Researcher: An arginine stands amid the helices that form this site on the STAS domain-containing protein from Jatrophihabitans, and the binder is a nanobody.

The target sequence is MAASAPHEHRPAEAVPFVGVEVATLSADHLRASLRVTGTVLPSSAPMLTSVLRTHLASGRRYLRVDLAAASVTDPEVIQTLVAARRSVSALGGMLVFDNAGPRVVDAIRRATLYVRADQLTSAS

The starting nanobody is QVQLQESGGGLVQAGDSLRLSCTTSGSTSSLYIRGWFRQAPGEEREFGASISNDGSTDYADSVKGRFTISRDNAKNTVYLQMNSLKAEDTAVYYCAAGYSLFGGRESDYNYWGQGTQVTVSS

Predicted structure:
């Protein structure tokens, strides 16, 4: 049901436009490809999280998210992407971000290196 | 940047009920998962319950049917209703929040409260 009414309302200033879309480009029983369009803000990041959860609930474990049409620079949003990647990995799957900007790439790299370093120092 | 404050702990008798509250402040918009963990003396901290932004909940087997996690988004508050309390429920209870898709492990959470003591006497 289209509860979000991007159109129909009233005077223009009454409802701020939320310009983020998450679209499923393709899916099969194990994989899904998604595209994010727009500037992802902390307030809209949970929408991406919810879509990812829906695919996982359907049994998918290999997810690709195309960020070519998205802007992801807010540190909290980037933390959401890193956490989502970790969550999918914990299920034995993989979450890949295509066309990610340098902040996202750096954050994923740091998260990977930090986990490995911590495992080495706390292996008792 | 995110602060969690637990309240509602105390001393109760076995069979009693108690409700814990956890208020979240700061940059909370992107948080997705909230949870409660507990740590008995000499034990490792263990998962109790979690709730996601879409309202989905999960519980450890040891508390299923007795504990209910819920939230009030307008107040940025998460509750743990604990019924039919037992002596083995005695622990420090910790509220936690994070960005993960789901919660059941400590690593799913980015922010932690200071904890509130619950003591259940027989």
């Amino acid at each position: 049901m289209a509860a979000s009414a991007p159109h129909e309302h009233r005077p223009a200033e009454a409802v701020p436009f939320v310009g983020v879309e998450v679209a499923t480009l393709s899916a099969d029983h194990l994989r899904a490809s998604l595209r994010v369009t727009g500037t992802v803000l902390p307030s809209s990041a949970p929408m991406l999280t919810s879509v990812l959860r829906t695919h996982l609930a359907s049994g998918r474990r290999y997810l690709r998210v195309d960020l070519a049409a998205a802007s992801v620079t807010d540190p909290e949003v980037i933390q959401t992407l890193v956490a989502a990647r970790r969550s999918v990995s914990a299920l034995g799957g993989m979450l890949v971000f295509d066309n990610a900007g340098p902040r996202v790439v750096d954050a994923i790299r740091r998260a990977t290196l930090y986990v490995r370093a911590d495992q080495l120092t706390s292996a008792s | 940047q995110v602060q969690l404050q637990e309240s509602g702990g105390g001393l109760v008798q076995a069979g009693d009920s108690l409700r814990l509250s956890c208020t979240t402040s700061g940059s909370t918009s992107s948080l997705y998962i909230r949870g409660w963990f507990r740590q008995a003396p000499g034990e490792e901290r263990e998962f109790g319950a979690s709730i996601s932004n879409d309202g989905s909940t999960d519980y450890a087997d040891s508390v299923k049917g007795r504990f209910t996690i819920s939230r009030d988004n307008a107040k940025n508050t998460v509750y743990l209703q604990m019924n039919s309390l037992k002596a083995e429920d005695t622990a420090v209870y910790y509220c936690a929040a994070g960005y993960s898709l789901f919660g059941g492990r400590e690593s799913d959470y980015n922010y932690w409260g200071q904890g509130t003591q619950v003591t259940v006497s027989s």

Numbering runs sequentially along each chain, with no antibody scheme. How do the two meet?

Modeller: Every structure and binding outcome here comes from prediction, and nothing is measured. That arginine, the target's Arg53, forms a salt bridge with the binder's Asp54 and hydrogen bonds with its Tyr32 and Ser56. CDR1 lies against the target's Pro42, Ser43, Pro46 and Glu76, while CDR3 lays Tyr99, Leu101 and Phe102 on the helices. Each mutant is compared with the incumbent, the best design so far.

Researcher: Is binding impaired by L101F with S107R?

Modeller: Yes, severely, in the prediction. The binder's Leu101 nestles among the target's Thr49, Leu52, Arg53, Ala84 and Ser87, while its Ser107 only grazes Arg86. The mutant has no reliable placement. A ring may crowd that hollow, or the new arginine may repel Arg86.

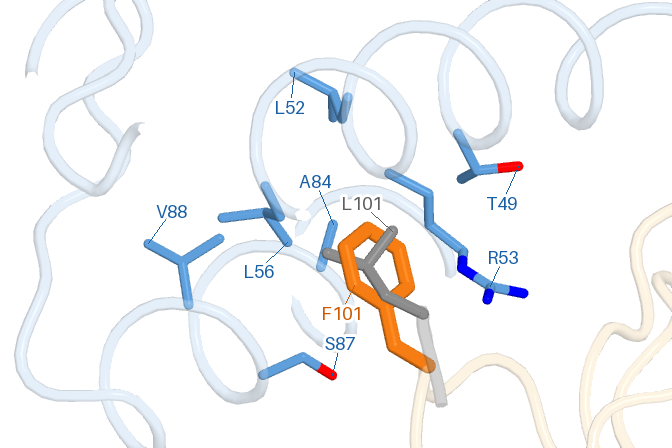
L101F beside the target's Thr49, Leu52, Arg53 and Ala84, with the old side chain gray, the new one orange and target residues blue. Only one of the repeated predictions is pictured each time, with dashes for its possible hydrogen bonds; the description keeps to bonds found in a majority of the models.

Researcher: Summarise the binding consequence of S30G.

Modeller: Enhanced predicted binding, so this becomes the incumbent. Ser30 in CDR1 hydrogen-bonds to the target's Glu76 and to the backbone of Pro42, whereas glycine only brushes Pro42, Pro46 and Thr80. The binder's Ser52 gains a hydrogen bond to Arg53. Local contacts don't explain the gain, though a more flexible loop might let the binder settle better.

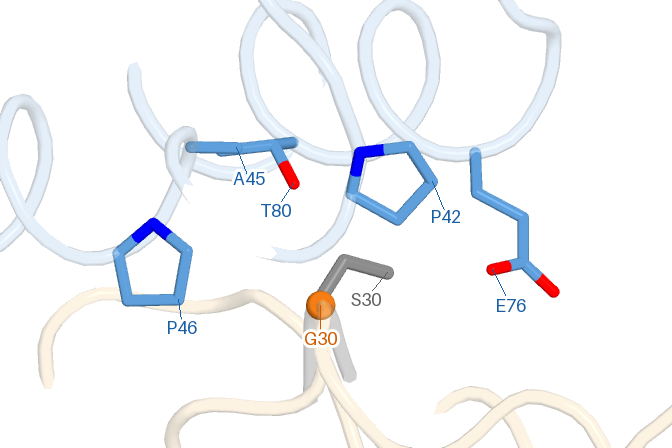
S30G near the target's Pro42, Pro46, Glu76 and Thr80.

Researcher: What happens if we go with L101I?

Modeller: Predicted binding gets much weaker. Leucine fills its hollow and makes backbone hydrogen bonds to the target's Arg53 and Ser87, but isoleucine yields no dependable pose. It branches closer to the backbone, which this loop, as it stands, may not accommodate.

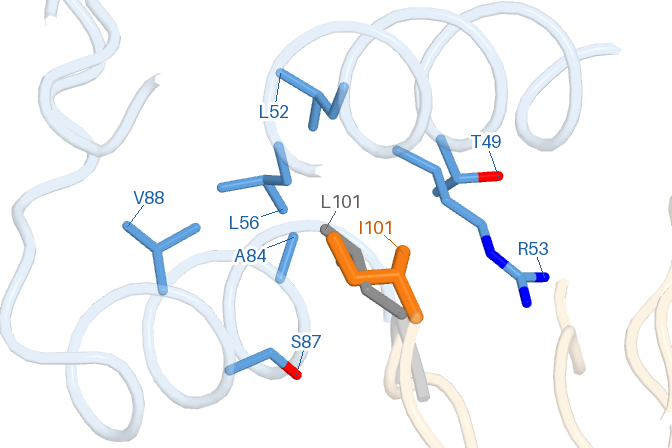
L101I among the target's Thr49, Leu52, Arg53, Ala84 and Ser87.

Researcher: Is D54L an upgrade or a downgrade?

Modeller: A large predicted downgrade. The salt bridge from CDR2 to the target's Arg53 disappears, and the nanobody docks differently, with Leu54 against Pro42, Pro46, Glu76 and Thr80. The aspartate probably helps fix the orientation through polar bonds that leucine cannot make.

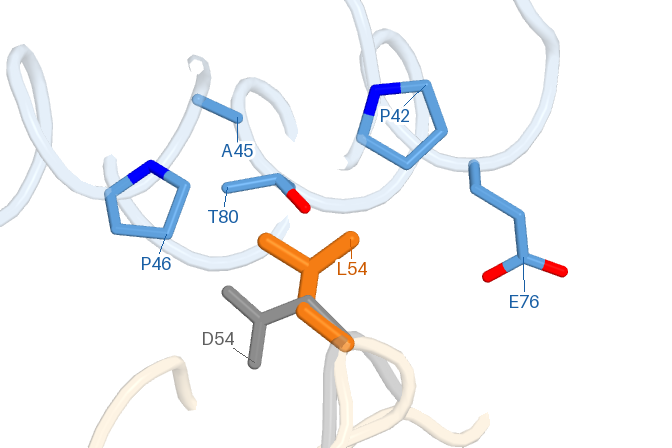
D54L near the target's Pro42, Pro46, Glu76 and Thr80, with the old binder laid onto the new pose.

Researcher: Does Y99L with Y111D impair binding?

Modeller: Yes, the model has it impaired. The binder's Tyr99 lies across the target's Glu76, Gln79 and Thr80 and hydrogen-bonds to Gln79, but leucine reaches only Gln79. Asp111 loses the faint contact Tyr111 has with that residue. The pose shifts, bringing the binder's Leu31 and Asn53 onto the target while its Tyr32 leaves Pro46 and Thr49 and its Ser29 leaves Ser43.

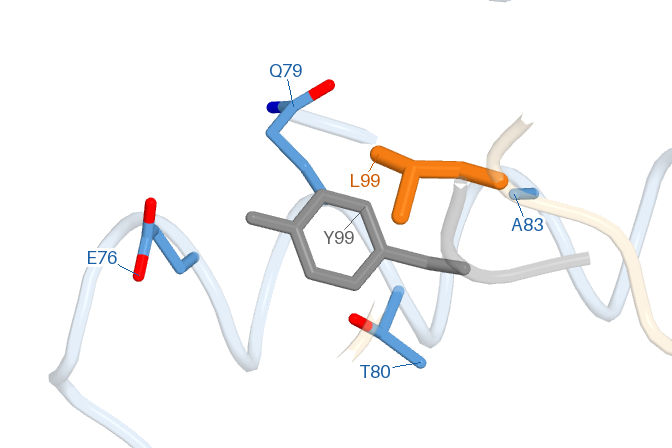
Y99L beside the target's Glu76, Gln79, Thr80 and Ala83.

Researcher: Sum up the effect of Y99N.

Modeller: Greatly reduced predicted binding, with no convincing pose. Asparagine can form hydrogen bonds, but it is probably too short to cover the target's Glu76, Gln79 and Thr80 as the ring does.

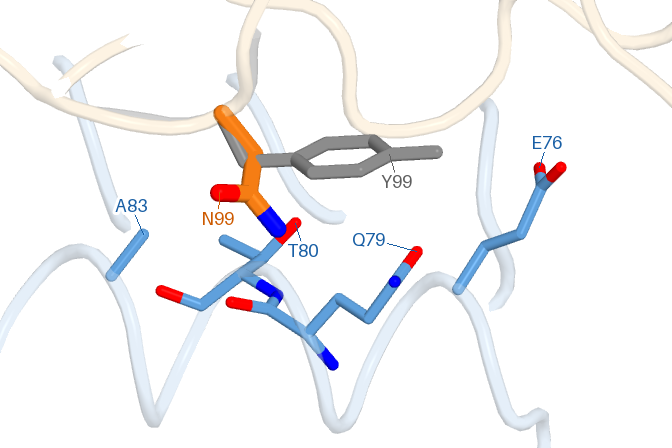
Y99N overlaid on the earlier pose, by the target's Glu76, Gln79 and Thr80.

Researcher: What if we go with S56D and L101F?

Modeller: Binding is expected to weaken sharply. The binder's Ser56 hydrogen-bonds to the target's Arg53, and an acid there looks plausible, yet no stable placement emerges. Phe101 is common to two poor mutants, which casts suspicion on it without clearing the aspartate.

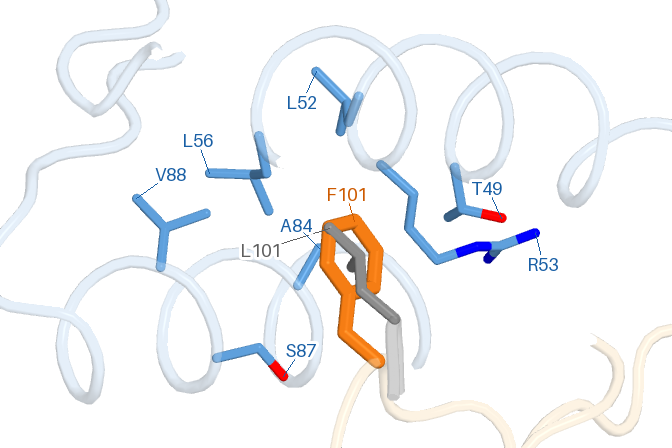
L101F among the target's Thr49, Leu52, Arg53, Leu56 and Ala84.

Researcher: Y99L alone: upgrade or downgrade?

Modeller: A steep computed downgrade, and the model cannot place the binder with confidence. Leucine lacks both the flat ring and the hydroxyl that suit the polar patch around the target's Gln79. It does harm even without Y111D.

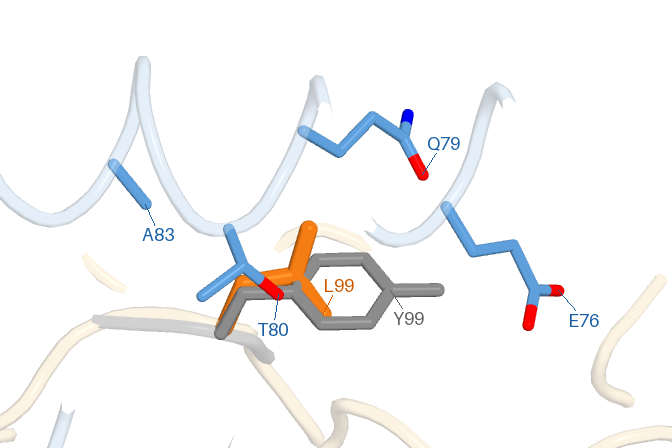
Y99L overlaid on the earlier pose, by the target's Glu76, Gln79 and Thr80.

Researcher: Is binding impaired by Y32W with L101Y?

Modeller: Yes, badly, as modelled. The binder's Tyr32 rests on the target's Pro46, Thr49 and Arg53 and hydrogen-bonds to Ser50 and Arg53, and Leu101 shares Thr49 and Arg53 with it. Enlarging both may overfill that space, but with no trustworthy pose neither can be singled out.

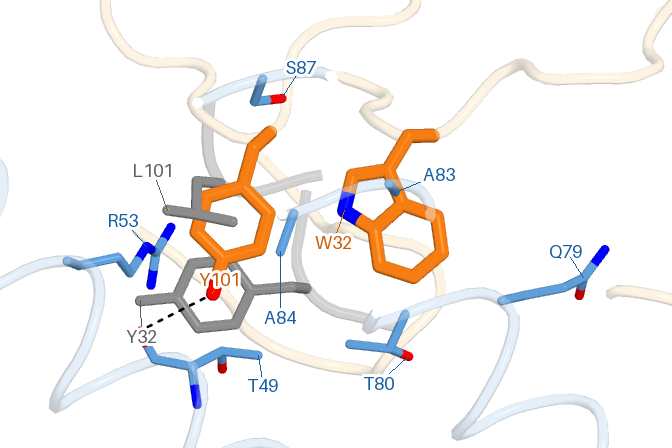
L101Y and Y32W near the target's Thr49, Arg53, Thr80 and Ala84.

Researcher: Summarise the consequence of S100G with L101I.

Modeller: Enhanced binding in the prediction, and both changes join the incumbent. Gly100, like the serine, only skims the target's Ala83 and Ser87. Ile101 keeps leucine's contacts and adds Leu56. The binder's Arg105 now rests on Ala90 and its Asp108 bonds to Ser87, although its Tyr32, Ser52 and Ser56 lose their hydrogen bonds to Arg53. Since L101I alone fares so badly, glycine probably gives the backbone the freedom to seat isoleucine.

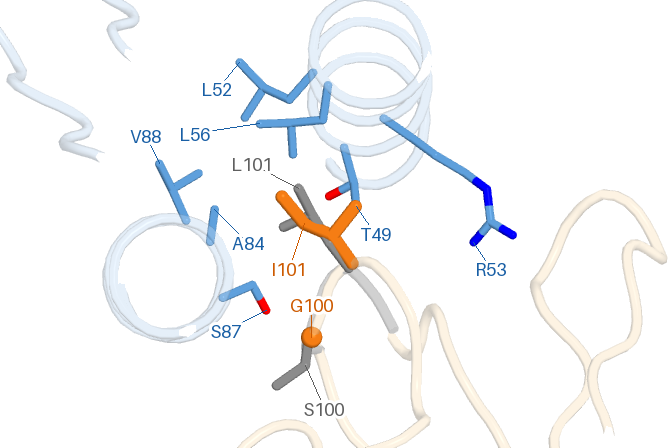
L101I and S100G by the target's Thr49, Leu52, Leu56, Ala84 and Ser87.

Researcher: What happens with S27F and Y32H?

Modeller: Modelled binding gets far weaker. In CDR1, Ser27 just reaches the target's Glu76, and Phe27 makes no lasting contact. His32 touches Thr49 and bonds to Arg53, but gives up tyrosine's packing on Pro46, Ser50 and Arg53 and its bond to Ser50. The smaller ring seems the likelier cause.

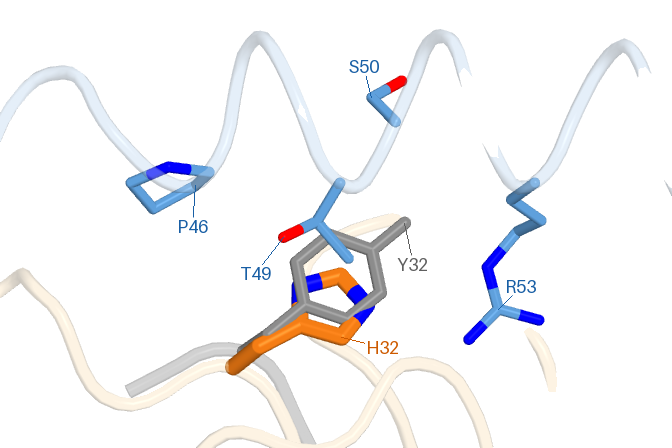
Y32H beside the target's Pro46, Thr49, Ser50 and Arg53.

Researcher: Is L31E an upgrade or a downgrade?

Modeller: A major predicted downgrade, leaving no credible pose. The binder's Leu31 hardly meets the target's Pro46 and Glu76, so lost contacts explain little. Glutamate might repel Glu76, or leucine might support the shape of CDR1.

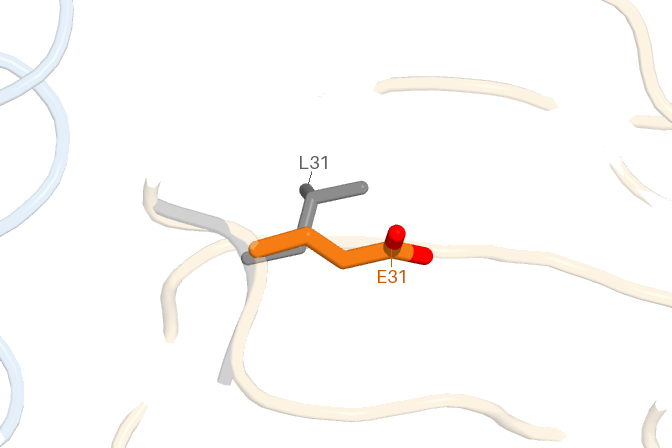
L31E, with no target residue close enough to be drawn.

Researcher: Does S29G impair binding?

Modeller: No, predicted binding is about preserved, and the incumbent stays. Serine's packing on the target's Ser43 gives way to light touches on Pro42, Ser43, Pro46 and Glu76. The binder's Ser107 and Asp108 lose hydrogen bonds to Arg86 and Ser87, apparently at little net cost.

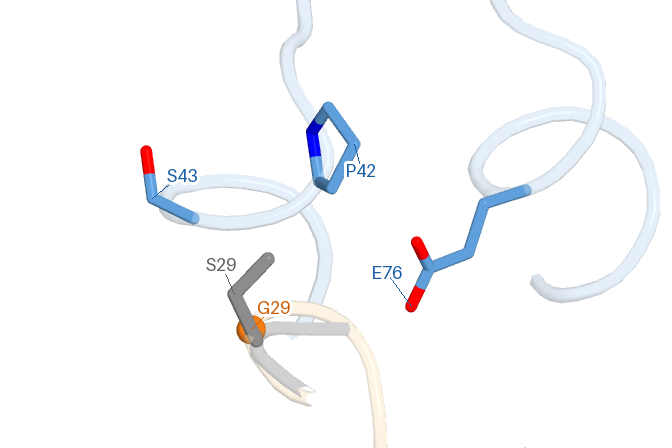
S29G near the target's Pro42, Ser43 and Glu76.

Researcher: Sum up Y99L on the present incumbent.

Modeller: Much reduced predicted binding, again without a settled pose. Tyr99 now hydrogen-bonds to the target's Glu76 while still covering Gln79 and Thr80. The neighbouring glycine evidently doesn't make leucine an adequate substitute.

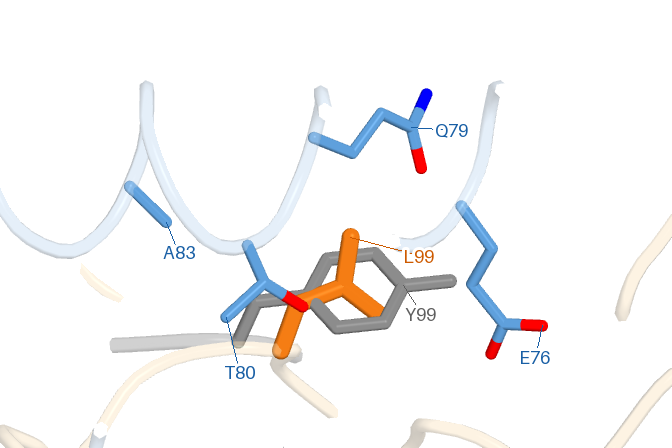
Y99L overlaid on the earlier pose, next to the target's Glu76, Gln79, Thr80 and Ala83.

Researcher: What happens if we go with S27F and S56R?

Modeller: Predicted binding improves, and the incumbent takes both. Phe27 now lies against the target's Glu76. Where Ser56 scarcely reaches Arg53, Arg56 packs on it and hydrogen-bonds to Thr54. That brings like charges together, but the binder's Asp58 gains a salt bridge to Arg53, which may offset the repulsion. Its Asp54 also bonds to Ser50, and its Asn53 meets Pro46. Neither change can claim the credit alone.

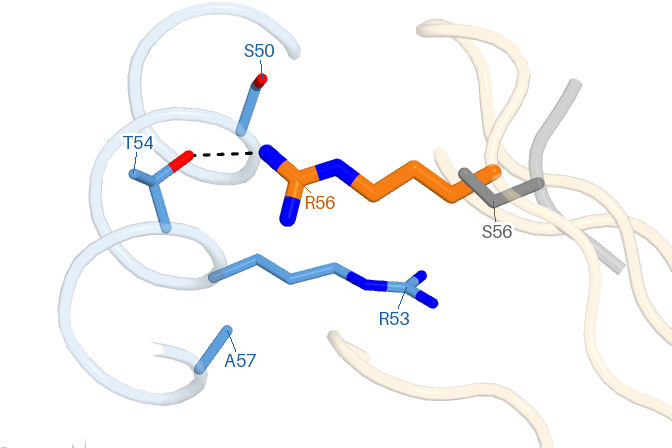
S56R beside the target's Ser50, Arg53, Thr54 and Ala57.

Researcher: T28L with I101H: upgrade or downgrade?

Modeller: A heavy downgrade in the model, with no well-defined pose. The binder's Thr28 only brushes the target's Glu76, whereas Ile101 sits among Thr49, Arg53, Leu56, Ala84 and Ser87. A polar ring probably suits that hollow poorly, though T28L may contribute.

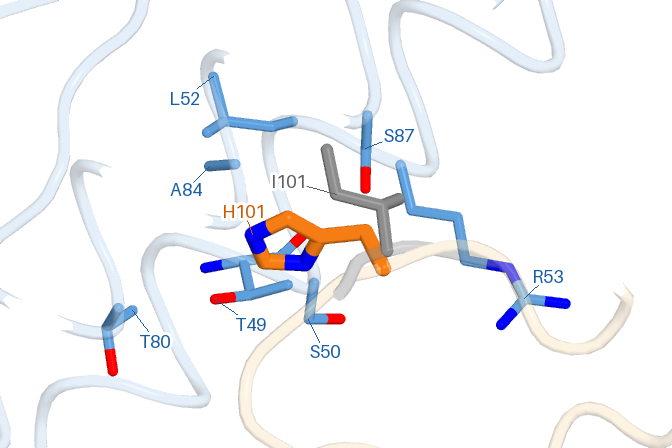
I101H overlaid on the earlier pose, among the target's Thr49, Leu52, Arg53, Ala84 and Ser87.

Researcher: Is binding impaired by I101L?

Modeller: Yes, it's predicted to be weaker. Leucine keeps both backbone hydrogen bonds and picks up the target's Leu52, but stops packing on Arg53 and Leu56. With Gly100 alongside, isoleucine appears the better fit.

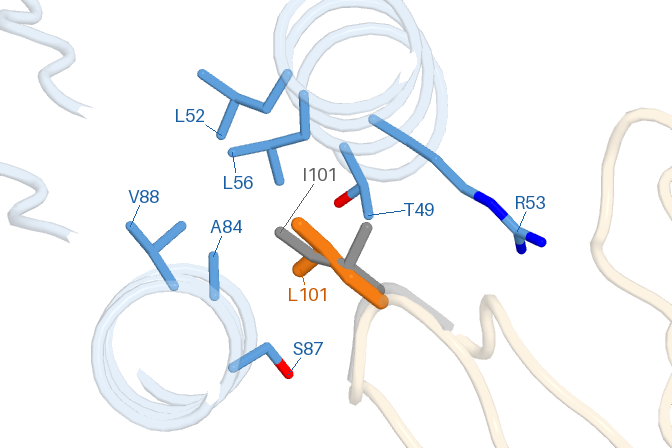
I101L among the target's Thr49, Leu52, Arg53, Leu56 and Ala84.

Researcher: Which design comes out best overall?

Modeller: The one carrying S27F, S30G, S56R, S100G and L101I. Its modelled interface is confident, and its predicted binding is far better than the starting design's.

Its sequence is QVQLQESGGGLVQAGDSLRLSCTTSGFTSGLYIRGWFRQAPGEEREFGASISNDGRTDYADSVKGRFTISRDNAKNTVYLQMNSLKAEDTAVYYCAAGYGIFGGRESDYNYWGQGTQVTVSS

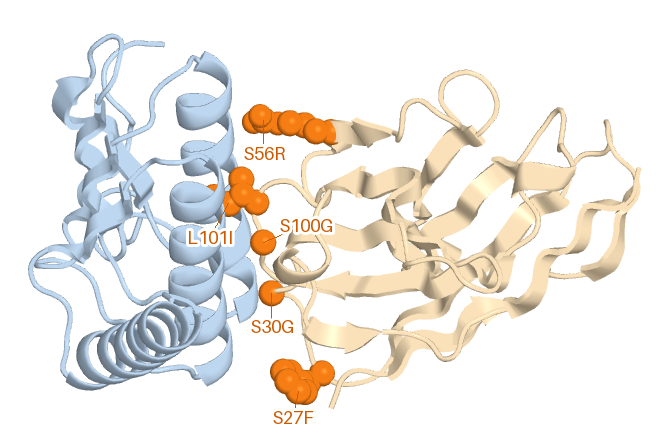
The whole final complex, with the target pale blue, the binder pale orange and side chains that differ from the start as orange spheres.

Researcher: So what does this target want from a binder?

Modeller: The predictions favor an aliphatic side chain at binder position 101, in the hollow by the target's Thr49, Leu56, Ala84 and Ser87, ideally isoleucine preceded by Gly100. Next to it, the binder's Phe102 covers Leu56 and Leu91. They favor tyrosine at 99, across Glu76, Gln79 and Thr80, and keeping tyrosine at 32, across Pro46, Thr49, Ser50 and Arg53. Around the target's Arg53, the preferred CDR2 has aspartates at 54 and 58 with Arg56, which arrives together with Phe27. Glycine suits position 30 and is tolerated at 29.

They argue against leucine or asparagine at 99, leucine at 54, glutamate at 31, and isoleucine at 101 next to Ser100. Rings at 101 and replacements for Tyr32 also look unfavorable, though each appears only alongside another change.